Side-chain recognition between a minibinder and FliW

The target is the flagellar assembly factor FliW from Mesoaciditogaceae, possibly a single domain of it.

Target sequence: MIFETKIGSYDIKEESIFKFAEGIPGFENLKRFAVLSRADTEPIKWFVSLEDKNVALPIIDPWLIFKDYSFTLNEEMLKRIENPKRENVLIFCVIDLHRPNVTVNLMAPIVINIEKGIGSQIIVEGTKYTSRHSVKV

The binder is a 93-residue miniprotein, mostly helical, with a short strand near its N terminus.

Starting design: MEEEKELKVTARDRIGYALFLLSPDLGKKERAEKLKKLRKREKADEEEFQKKREKFKRNLEKMLEKVEKIEKRNKKKGKKPDFDSALDEYLKQ

The predicted pose of the binder on its target:
Amino acid sequence: MIFETKIGSYDIKEESIFKFAEGIPGFENLKRFAVLSRADTEPIKWFVSLEDKNVALPIIDPWLIFKDYSFTLNEEMLKRIENPKRENVLIFCVIDLHRPNVTVNLMAPIVINIEKGIGSQIIVEGTKYTSRHSVKV
Amino acid sequence: MEEEKELKVTARDRIGYALFLLSPDLGKKERAEKLKKLRKREKADEEEFQKKREKFKRNLEKMLEKVEKIEKRNKKKGKKPDFDSALDEYLKQ
């Protein structure tokens, strides 16, 4: 199905649409997102709303920059995404591209259960991570 | 089926490679196959992962330079300099 998004028009299959029952912080009314790629911004991915074409967040695999990044998904967090098997868990972090300080929000990863097509943005516990971890570029 | 009480997420999961596989061009079966393969190659991929990390930093720097050129061009035209608008223009190219 063709969707108009902030970053262009894409043919997005239903299994590539991820449902966020409570949205994400700042966009609680937006419940349907896709993760899109563009060759000219790789490896940055785009977390785009399928309900508001003005909403797209740049996201990244945090381990590309922060190799020791780790956190625990507790029982409640796992239940929110219907208890995925480990191999079905995808993690993204939002990256803020505004210079001079490109930062990554390591405190609030986006967690997706790819089997069920659902996700949530959570606050990770027991860490020293912040929402603005600097990337030296 | 045993319910996991908690799950520690680390670099060993190689979840970042799976992000690439969620391209809208890929079918569900192909994504599942690629995810399975990526998790099996965890240790063998360290050198390849470092190359990707270095490539990421170069690509990010190049992209930001192009966005900054647009921002500067818009300022010369009397528009308010706005990174978000310049980024949007870059993405619509």

The site spans strands, helices and loops. It includes an exposed strand edge at target Phe71 and Leu73, nonpolar patches around Trp63, Leu90 and Pro43, and charged residues such as Glu15, Asp61 and Arg86.

All structures and outcomes here reflect how a prediction model sees the interface, and none is a laboratory measurement. Each variant is made from the current lead, initially the starting design, and compared with it. Substitutions are always in the binder.

1. Glu65→Ser, in the third helix, leaves the ranking essentially unchanged. Neither side chain keeps a steady contact with FliW, so the lost charge presumably has little bearing on recognition. The starting design remains the lead.

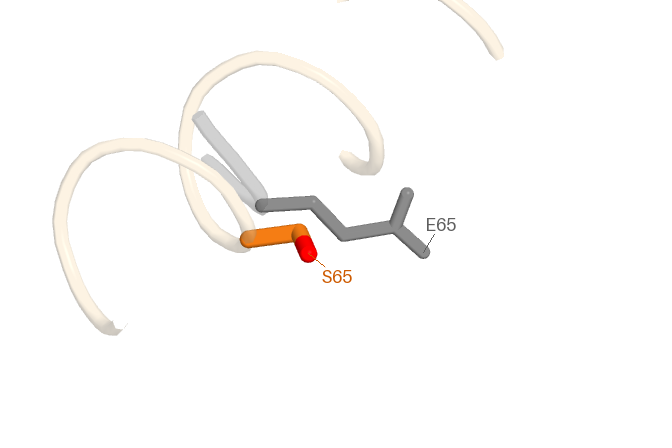
Glu65→Ser, with no target residue near enough to draw; close-ups show the old side chain in gray, the new in orange and target residues in blue. Throughout, dashed lines are the polar contacts of just the one model drawn; the text goes by what most predictions agree on, which may be fewer bonds.

2. With Phe20→Tyr, Arg31→Met and Met63→Phe, the variant ranks better. Tyr20, in the first helix, packs against target Lys45, which phenylalanine only grazed. In the second helix, Met31 trades hydrogen bonds with target Glu15 and Ser16 for packing on Ser16 and Ile114. Phe63, in the third, keeps target Thr41 and exchanges Leu97 for Ile44. Better packing may explain the gain, as may new backbone hydrogen bonds from binder Pro24 and Asp25. All three substitutions are carried forward.

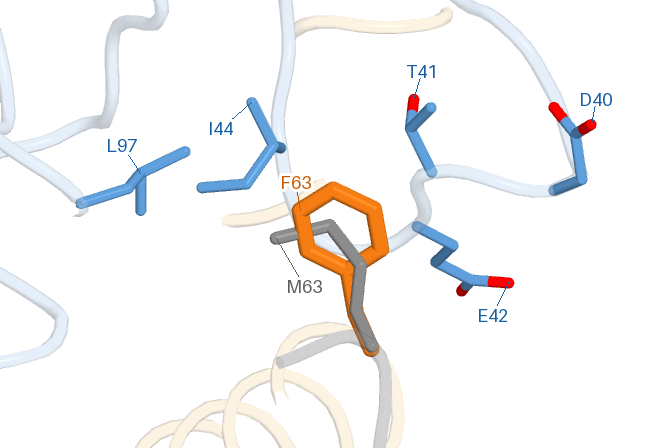
Met63→Phe beside target Asp40, Thr41, Glu42, Ile44 and Leu97.

3. Lys5→Glu and Arg39→Glu together are predicted to be harmless. Residue 5, in the N-terminal loop, loses its main-chain hydrogen bond with target Glu75. Residue 39, in the second helix, gives up its bonds to the backbone of target Glu87 and Val89. A new salt bridge between binder Glu46 and target Lys67 may compensate. The lead is unchanged.

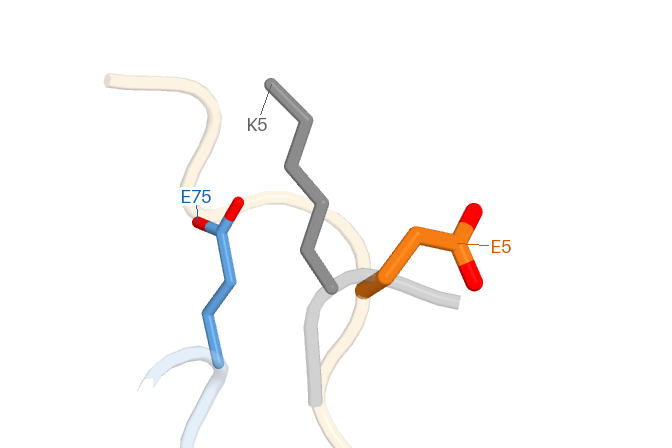
Lys5→Glu near target Glu75.

4. The combination of Tyr20→Lys, Ser23→Asp and Leu26→Tyr ranks worse and is dropped. None of the new residues, in the first helix and the following loop, holds a steady contact. Packing on target Lys45 and a backbone hydrogen bond from residue 26 to target Ser16 both disappear. Replacing a ring with a positive charge near a lysine is plausibly unfavorable, though that change is not tested alone.

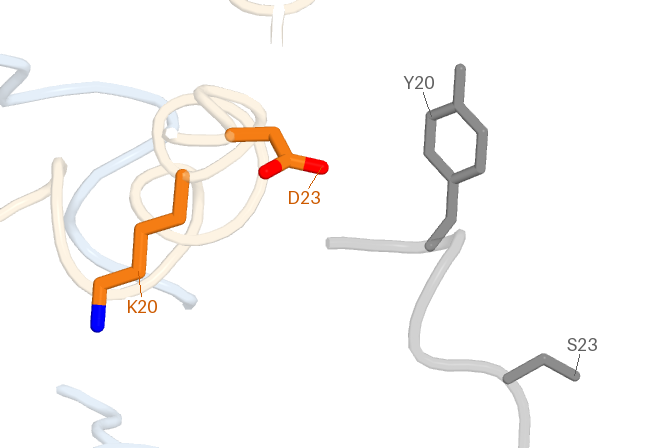
Tyr20→Lys and Ser23→Asp, with the old binder laid onto the new pose and no target residue close enough to draw.

5. A variant carrying Lys5→Asn, Ala11→Ser and Phe83→Leu comes out behind in the prediction, so the lead stands. The local contacts do not explain this: Asn5 still bonds to the backbone of target Glu75, Ser11 rests on target Trp63, and Leu83, in the fourth helix, meets target Leu97 and His98. Farther away, binder Met31 and Leu35 both leave target Ile114, which may contribute.

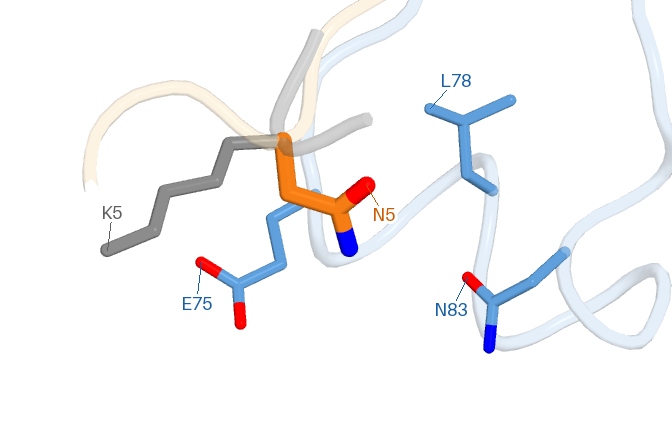
Lys5→Asn with target Glu75, Leu78 and Asn83.

6. Glu6→Val with Val9→Ser ranks about level with the lead and is not adopted. Residue 6 no longer packs on target Thr72. In the binder's strand, Val9 had paired with the backbone of target Phe71 and nestled among Trp63, Phe71, Leu73 and Ile91, whereas small, polar serine makes no steady contact. The pose shifts, and new third-helix contacts with target Ile65 and Lys67 may offset the loss.

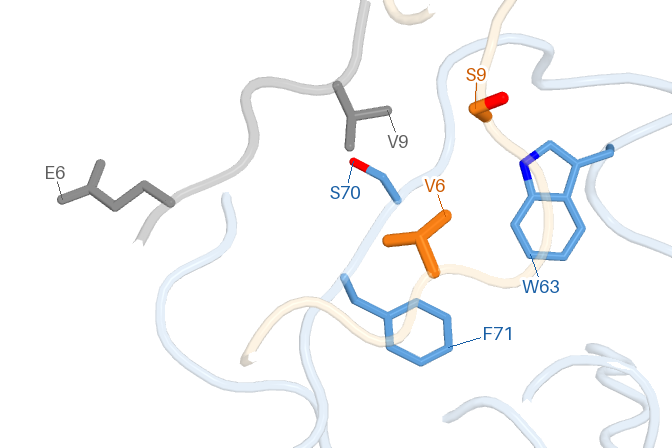
Val9→Ser and Glu6→Val near target Trp63, Ser70 and Phe71, with the old binder laid onto the new pose.

7. Ala11→Pro, Glu68→Ile and Leu91→Gly are jointly predicted to diminish binding sharply. Pro11 stays on target Trp63 and adds Asp68, but Ile68, in the third helix, can only pack against target Arg99, where glutamate formed a salt bridge. In the fourth helix, Gly91 retains a backbone bond to target Arg38 while losing leucine's packing on Ile7, Arg38 and Trp46. Either loss could matter, as could proline's restricted backbone. The variant is discarded.

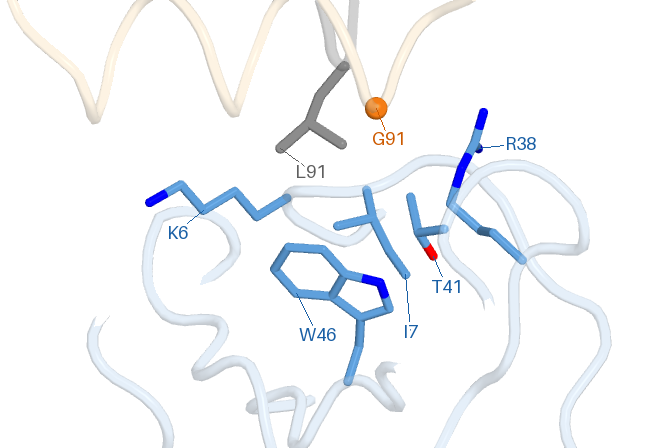
Leu91→Gly among target Lys6, Ile7, Arg38, Thr41 and Trp46.

8. Leu35→Ile and Leu91→Ile make no appreciable difference to the ranking, and the lead keeps both leucines. Residue 35, in the second helix, moves from target Ile114 to Leu90. Ile91 preserves the packing on target Ile7 and Trp46 and the backbone bond to Arg38. Both positions appear to tolerate different branching when size and hydrophobicity are conserved.

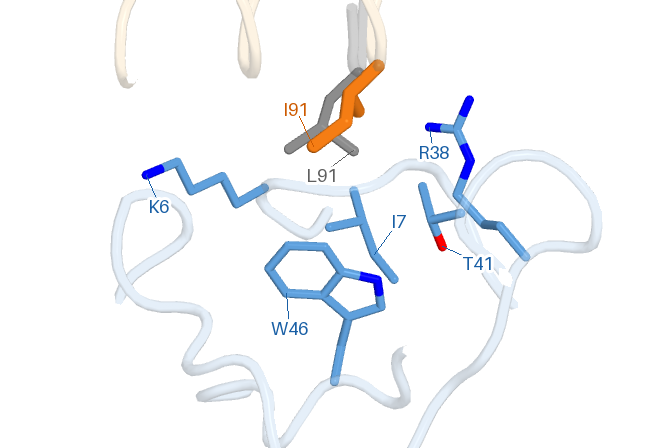
Leu91→Ile among target Lys6, Ile7, Arg38, Thr41 and Trp46.

9. With Arg14→Asn, Ile15→Tyr and Leu19→Glu, the prediction is much the same. In the loop before the first helix, Asn14 keeps target Trp63, adds packing on Ile91, and hydrogen-bonds to Asp61 and the Ile91 backbone. Tyr15, however, loses hold of target Asp61 and Leu90, and charged Glu19 abandons leucine's packing on target Ile60 and Phe92, barely reaching Lys45. Gains and losses may cancel, and the lead stays.

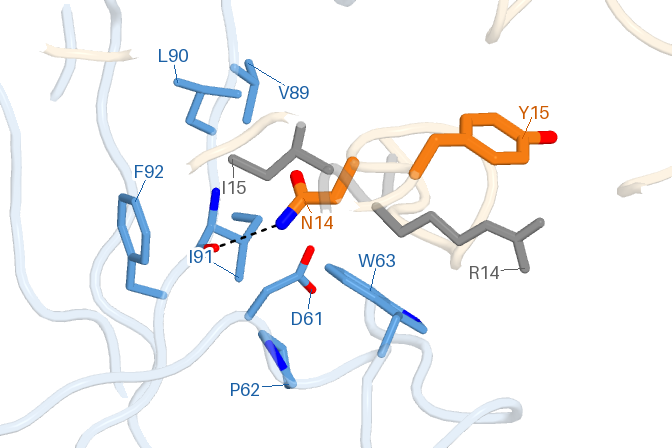
Arg14→Asn and Ile15→Tyr near target Asp61, Trp63, Leu90, Ile91 and Phe92.

10. Ile15→Val, Asp25→Asn and Lys28→Arg come out ahead in the prediction and enter the lead together. Val15 retains isoleucine's contacts and also packs on target Asp61, while Asn25 keeps a backbone bond to target Lys13. In the second helix, lysine only lay against target Glu15. Arg28 additionally hydrogen-bonds to the backbone of target Glu15 and Ile17 and packs on Lys116 and Gly117. Its guanidinium group can bridge several carbonyls, a plausible but unisolated source of the gain.

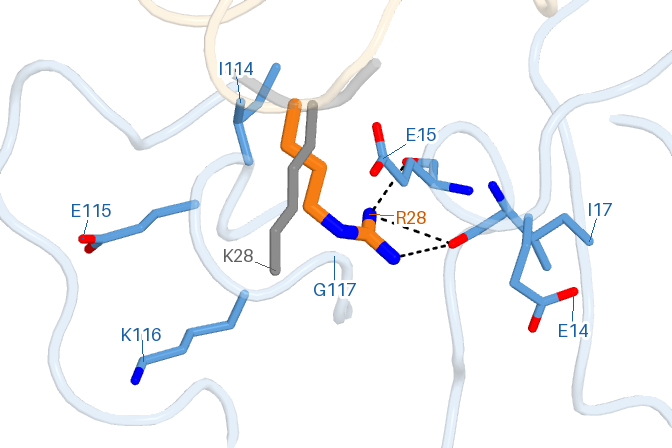
Lys28→Arg with target Glu14, Glu15, Ile17, Ile114, Glu115, Lys116 and Gly117.

11. The loop substitutions Arg12→Gln and Gly27→Ser are predicted to boost binding. Arg12 pressed against target Arg86, bringing two positive charges together, and neutral Gln12 only brushes it. Ser27 lies lightly against target Lys13 and Glu15. Relief of repulsion is a reasonable explanation, although binder Arg28 also rearranges and binder Lys57 gains a bond to the backbone of target Lys136. Both substitutions are kept.

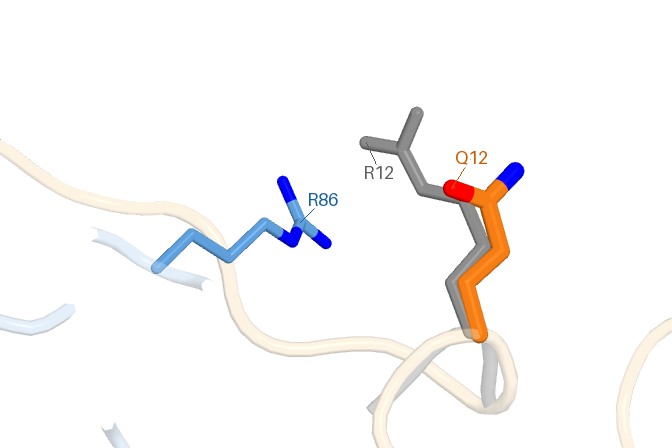
Arg12→Gln beside target Arg86.

12. Lys8→Ile paired with Asn59→Gly ranks lower and is set aside. Residue 8, in the strand, keeps its backbone hydrogen bond to target Arg86. Gly59, in the third helix, has no side chain to continue asparagine's packing on target Pro43. Glycine also tends to destabilize helices, making it the likelier, though unproven, cause.

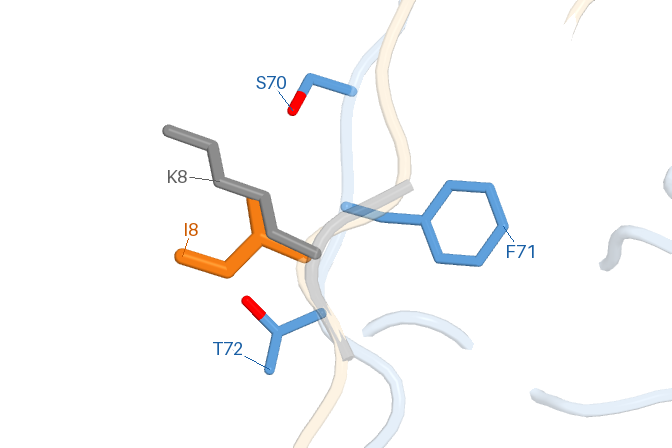
Lys8→Ile beside target Ser70, Phe71 and Thr72.

13. On its own, Phe56→Leu is predicted to be harmful. From the third helix, the phenyl ring spans a hydrophobic patch formed by target Pro43, Ile60, Leu64 and Ile65. Leucine keeps Pro43 and Leu64 and picks up Glu42, but reaches neither isoleucine. Hydrophobicity alone seems insufficient without the ring's breadth, and the lead retains Phe56.

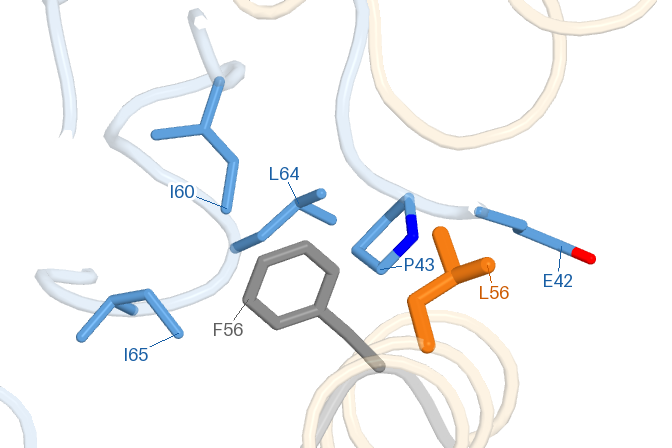
Phe56→Leu with target Glu42, Pro43, Ile60, Leu64 and Ile65.

14. Phe63→Met, a return to the starting residue, ranks far worse. Methionine again packs on target Thr41 and Leu97 instead of Thr41 and Ile44, and binder Lys57 loses its bond to target Lys136. A rigid ring probably fills this spot better than a flexible thioether. This single change suggests that Phe63, which stays, contributed to the gain in variant 2.

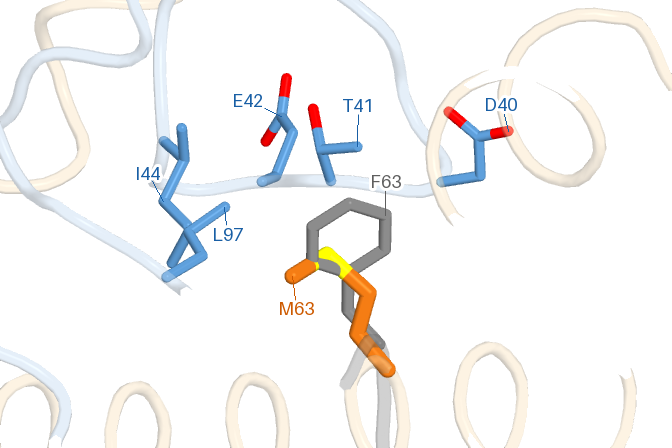
Phe63→Met beside target Asp40, Thr41, Glu42, Ile44 and Leu97.

15. Thr10→Lys, Tyr20→Phe and Lys52→Arg yield a variant that ranks lower and is not retained. Residues 10 and 52 have only glancing contacts before and after. In the current lead, Tyr20 packs on target Ser37, Glu42 and Pro43 and makes a backbone bond to Lys45, whereas Phe20 merely skims Lys45. The hydroxyl may help seat the ring on this partly polar surface, though the other substitutions could share the blame.

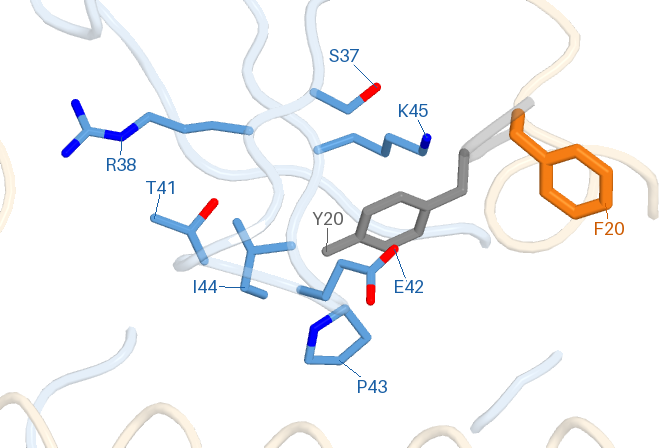
Tyr20→Phe near target Ser37, Arg38, Thr41, Glu42, Pro43 and Lys45.

16. Pro24→Thr, in the loop after the first helix, is predicted to be helpful and joins the lead. The residue itself loses contacts: proline packed on target Ile12 and Leu36 and made backbone bonds to Lys13 and Ser16, while threonine hardly touches Ser16. Binder Leu22, however, gains a backbone bond to target Ser16 and packing on Phe18 and Phe92. Removing proline's constraint may let this neighbor settle more deeply.

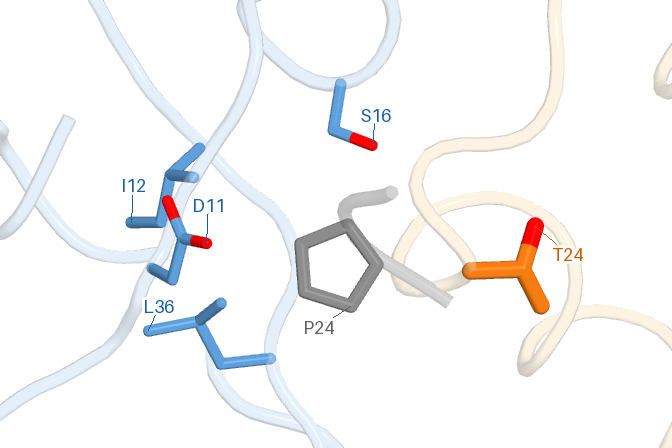
Pro24→Thr near target Asp11, Ile12, Ser16 and Leu36.

17. Together, Lys8→Tyr, Val9→Leu and Lys57→Leu come out behind the lead, which stands. Tyr8 gains a hydrogen bond to target Ser70 and packs on Ser70 and Phe71. Leu9 preserves the strand pairing but loses target Trp63. In the third helix, Leu57 cannot replace lysine's hydrogen bond to the backbone of target Lys136, and only grazes Val137. These losses may outweigh the tyrosine's additions.

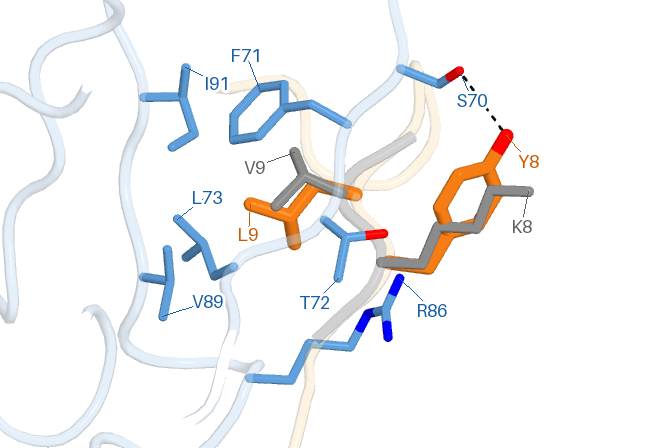
Val9→Leu and Lys8→Tyr with target Ser70, Phe71, Thr72, Leu73, Arg86, Val89 and Ile91.

18. Arg28→Tyr, Ala32→Asn and Glu61→Gln rank much lower and are rejected. Tyr28 packs broadly over target residues 15 to 18, Ile114 and Gly117 and makes a main-chain bond with Glu15, but arginine's bonds to the backbone of target Glu14 and Ile17 are gone. Residues 32 and 61 keep their contacts. Binder Val15 and Gly16 also release target Asp61. Added packing seems a poor exchange for these polar interactions, although no substitution is isolated.

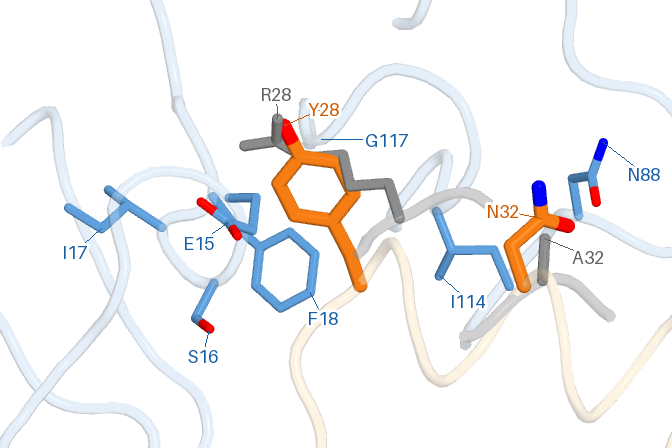
Arg28→Tyr and Ala32→Asn near target Glu15, Ser16, Ile17, Phe18, Asn88, Ile114 and Gly117, with the old binder laid onto the new pose.

19. Ala11→Ile with Leu35→Ala is predicted to be very harmful, leaving the lead in place. Ile11 stays on target Trp63 and adds Lys67, but Ala35 is too short to reach target Leu90 and Ile114. Binder Val15 and Gly16 again lose their bonds to target Asp61. Since isoleucine was tolerated at position 35, lost bulk is a plausible cause, although extra bulk at position 11 may also displace the loop.

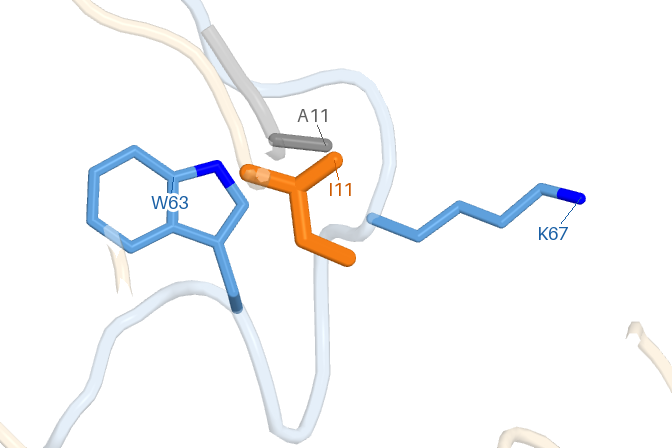
Ala11→Ile beside target Trp63 and Lys67.

The best design overall is variant 16, which ranks far better than the start and has a confidently predicted interface. It carries Arg12→Gln, Ile15→Val, Phe20→Tyr, Pro24→Thr, Asp25→Asn, Gly27→Ser, Lys28→Arg, Arg31→Met and Met63→Phe.

Final design: MEEEKELKVTAQDRVGYALYLLSTNLSRKEMAEKLKKLRKREKADEEEFQKKREKFKRNLEKFLEKVEKIEKRNKKKGKKPDFDSALDEYLKQ

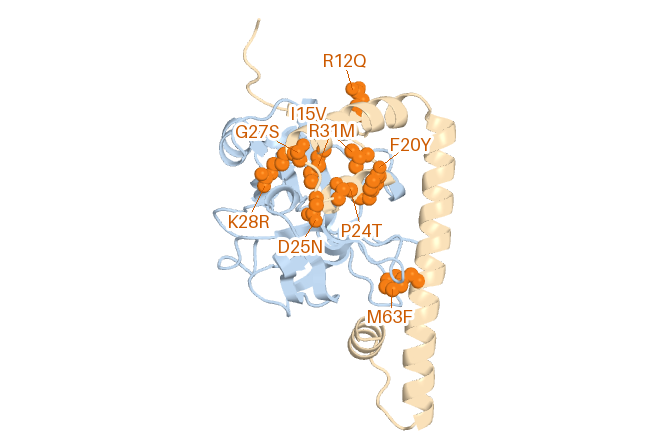
The final complex, with the target pale blue, the binder pale orange and side chains that differ from the start as orange spheres.

Against FliW, the predictions most clearly favor aromatic rings on the binder's third helix: Phe56 over target Pro43, Ile60, Leu64 and Ile65, and Phe63 against target Thr41 and Ile44. They also favor threonine over proline at binder position 24, with binder Leu22 seated on target Phe18 and Phe92. Binder Leu7 and Val9 pair with the target's strand edge, although a shifted pose tolerates serine at position 9.

On the less certain evidence of combined substitutions, the predictions favor leucine or isoleucine at binder positions 35 and 91, alanine at 11 and tyrosine at 20. They also prefer binder Arg28 and Lys57, which donate hydrogen bonds to the target's backbone, binder Glu68 opposite target Arg99, and a neutral residue at binder position 12 beside target Arg86. They disfavor replacing the third helix's phenylalanines with leucine or methionine, cutting packed side chains down to glycine or alanine, and trading well-placed polar bonds for nonpolar contact.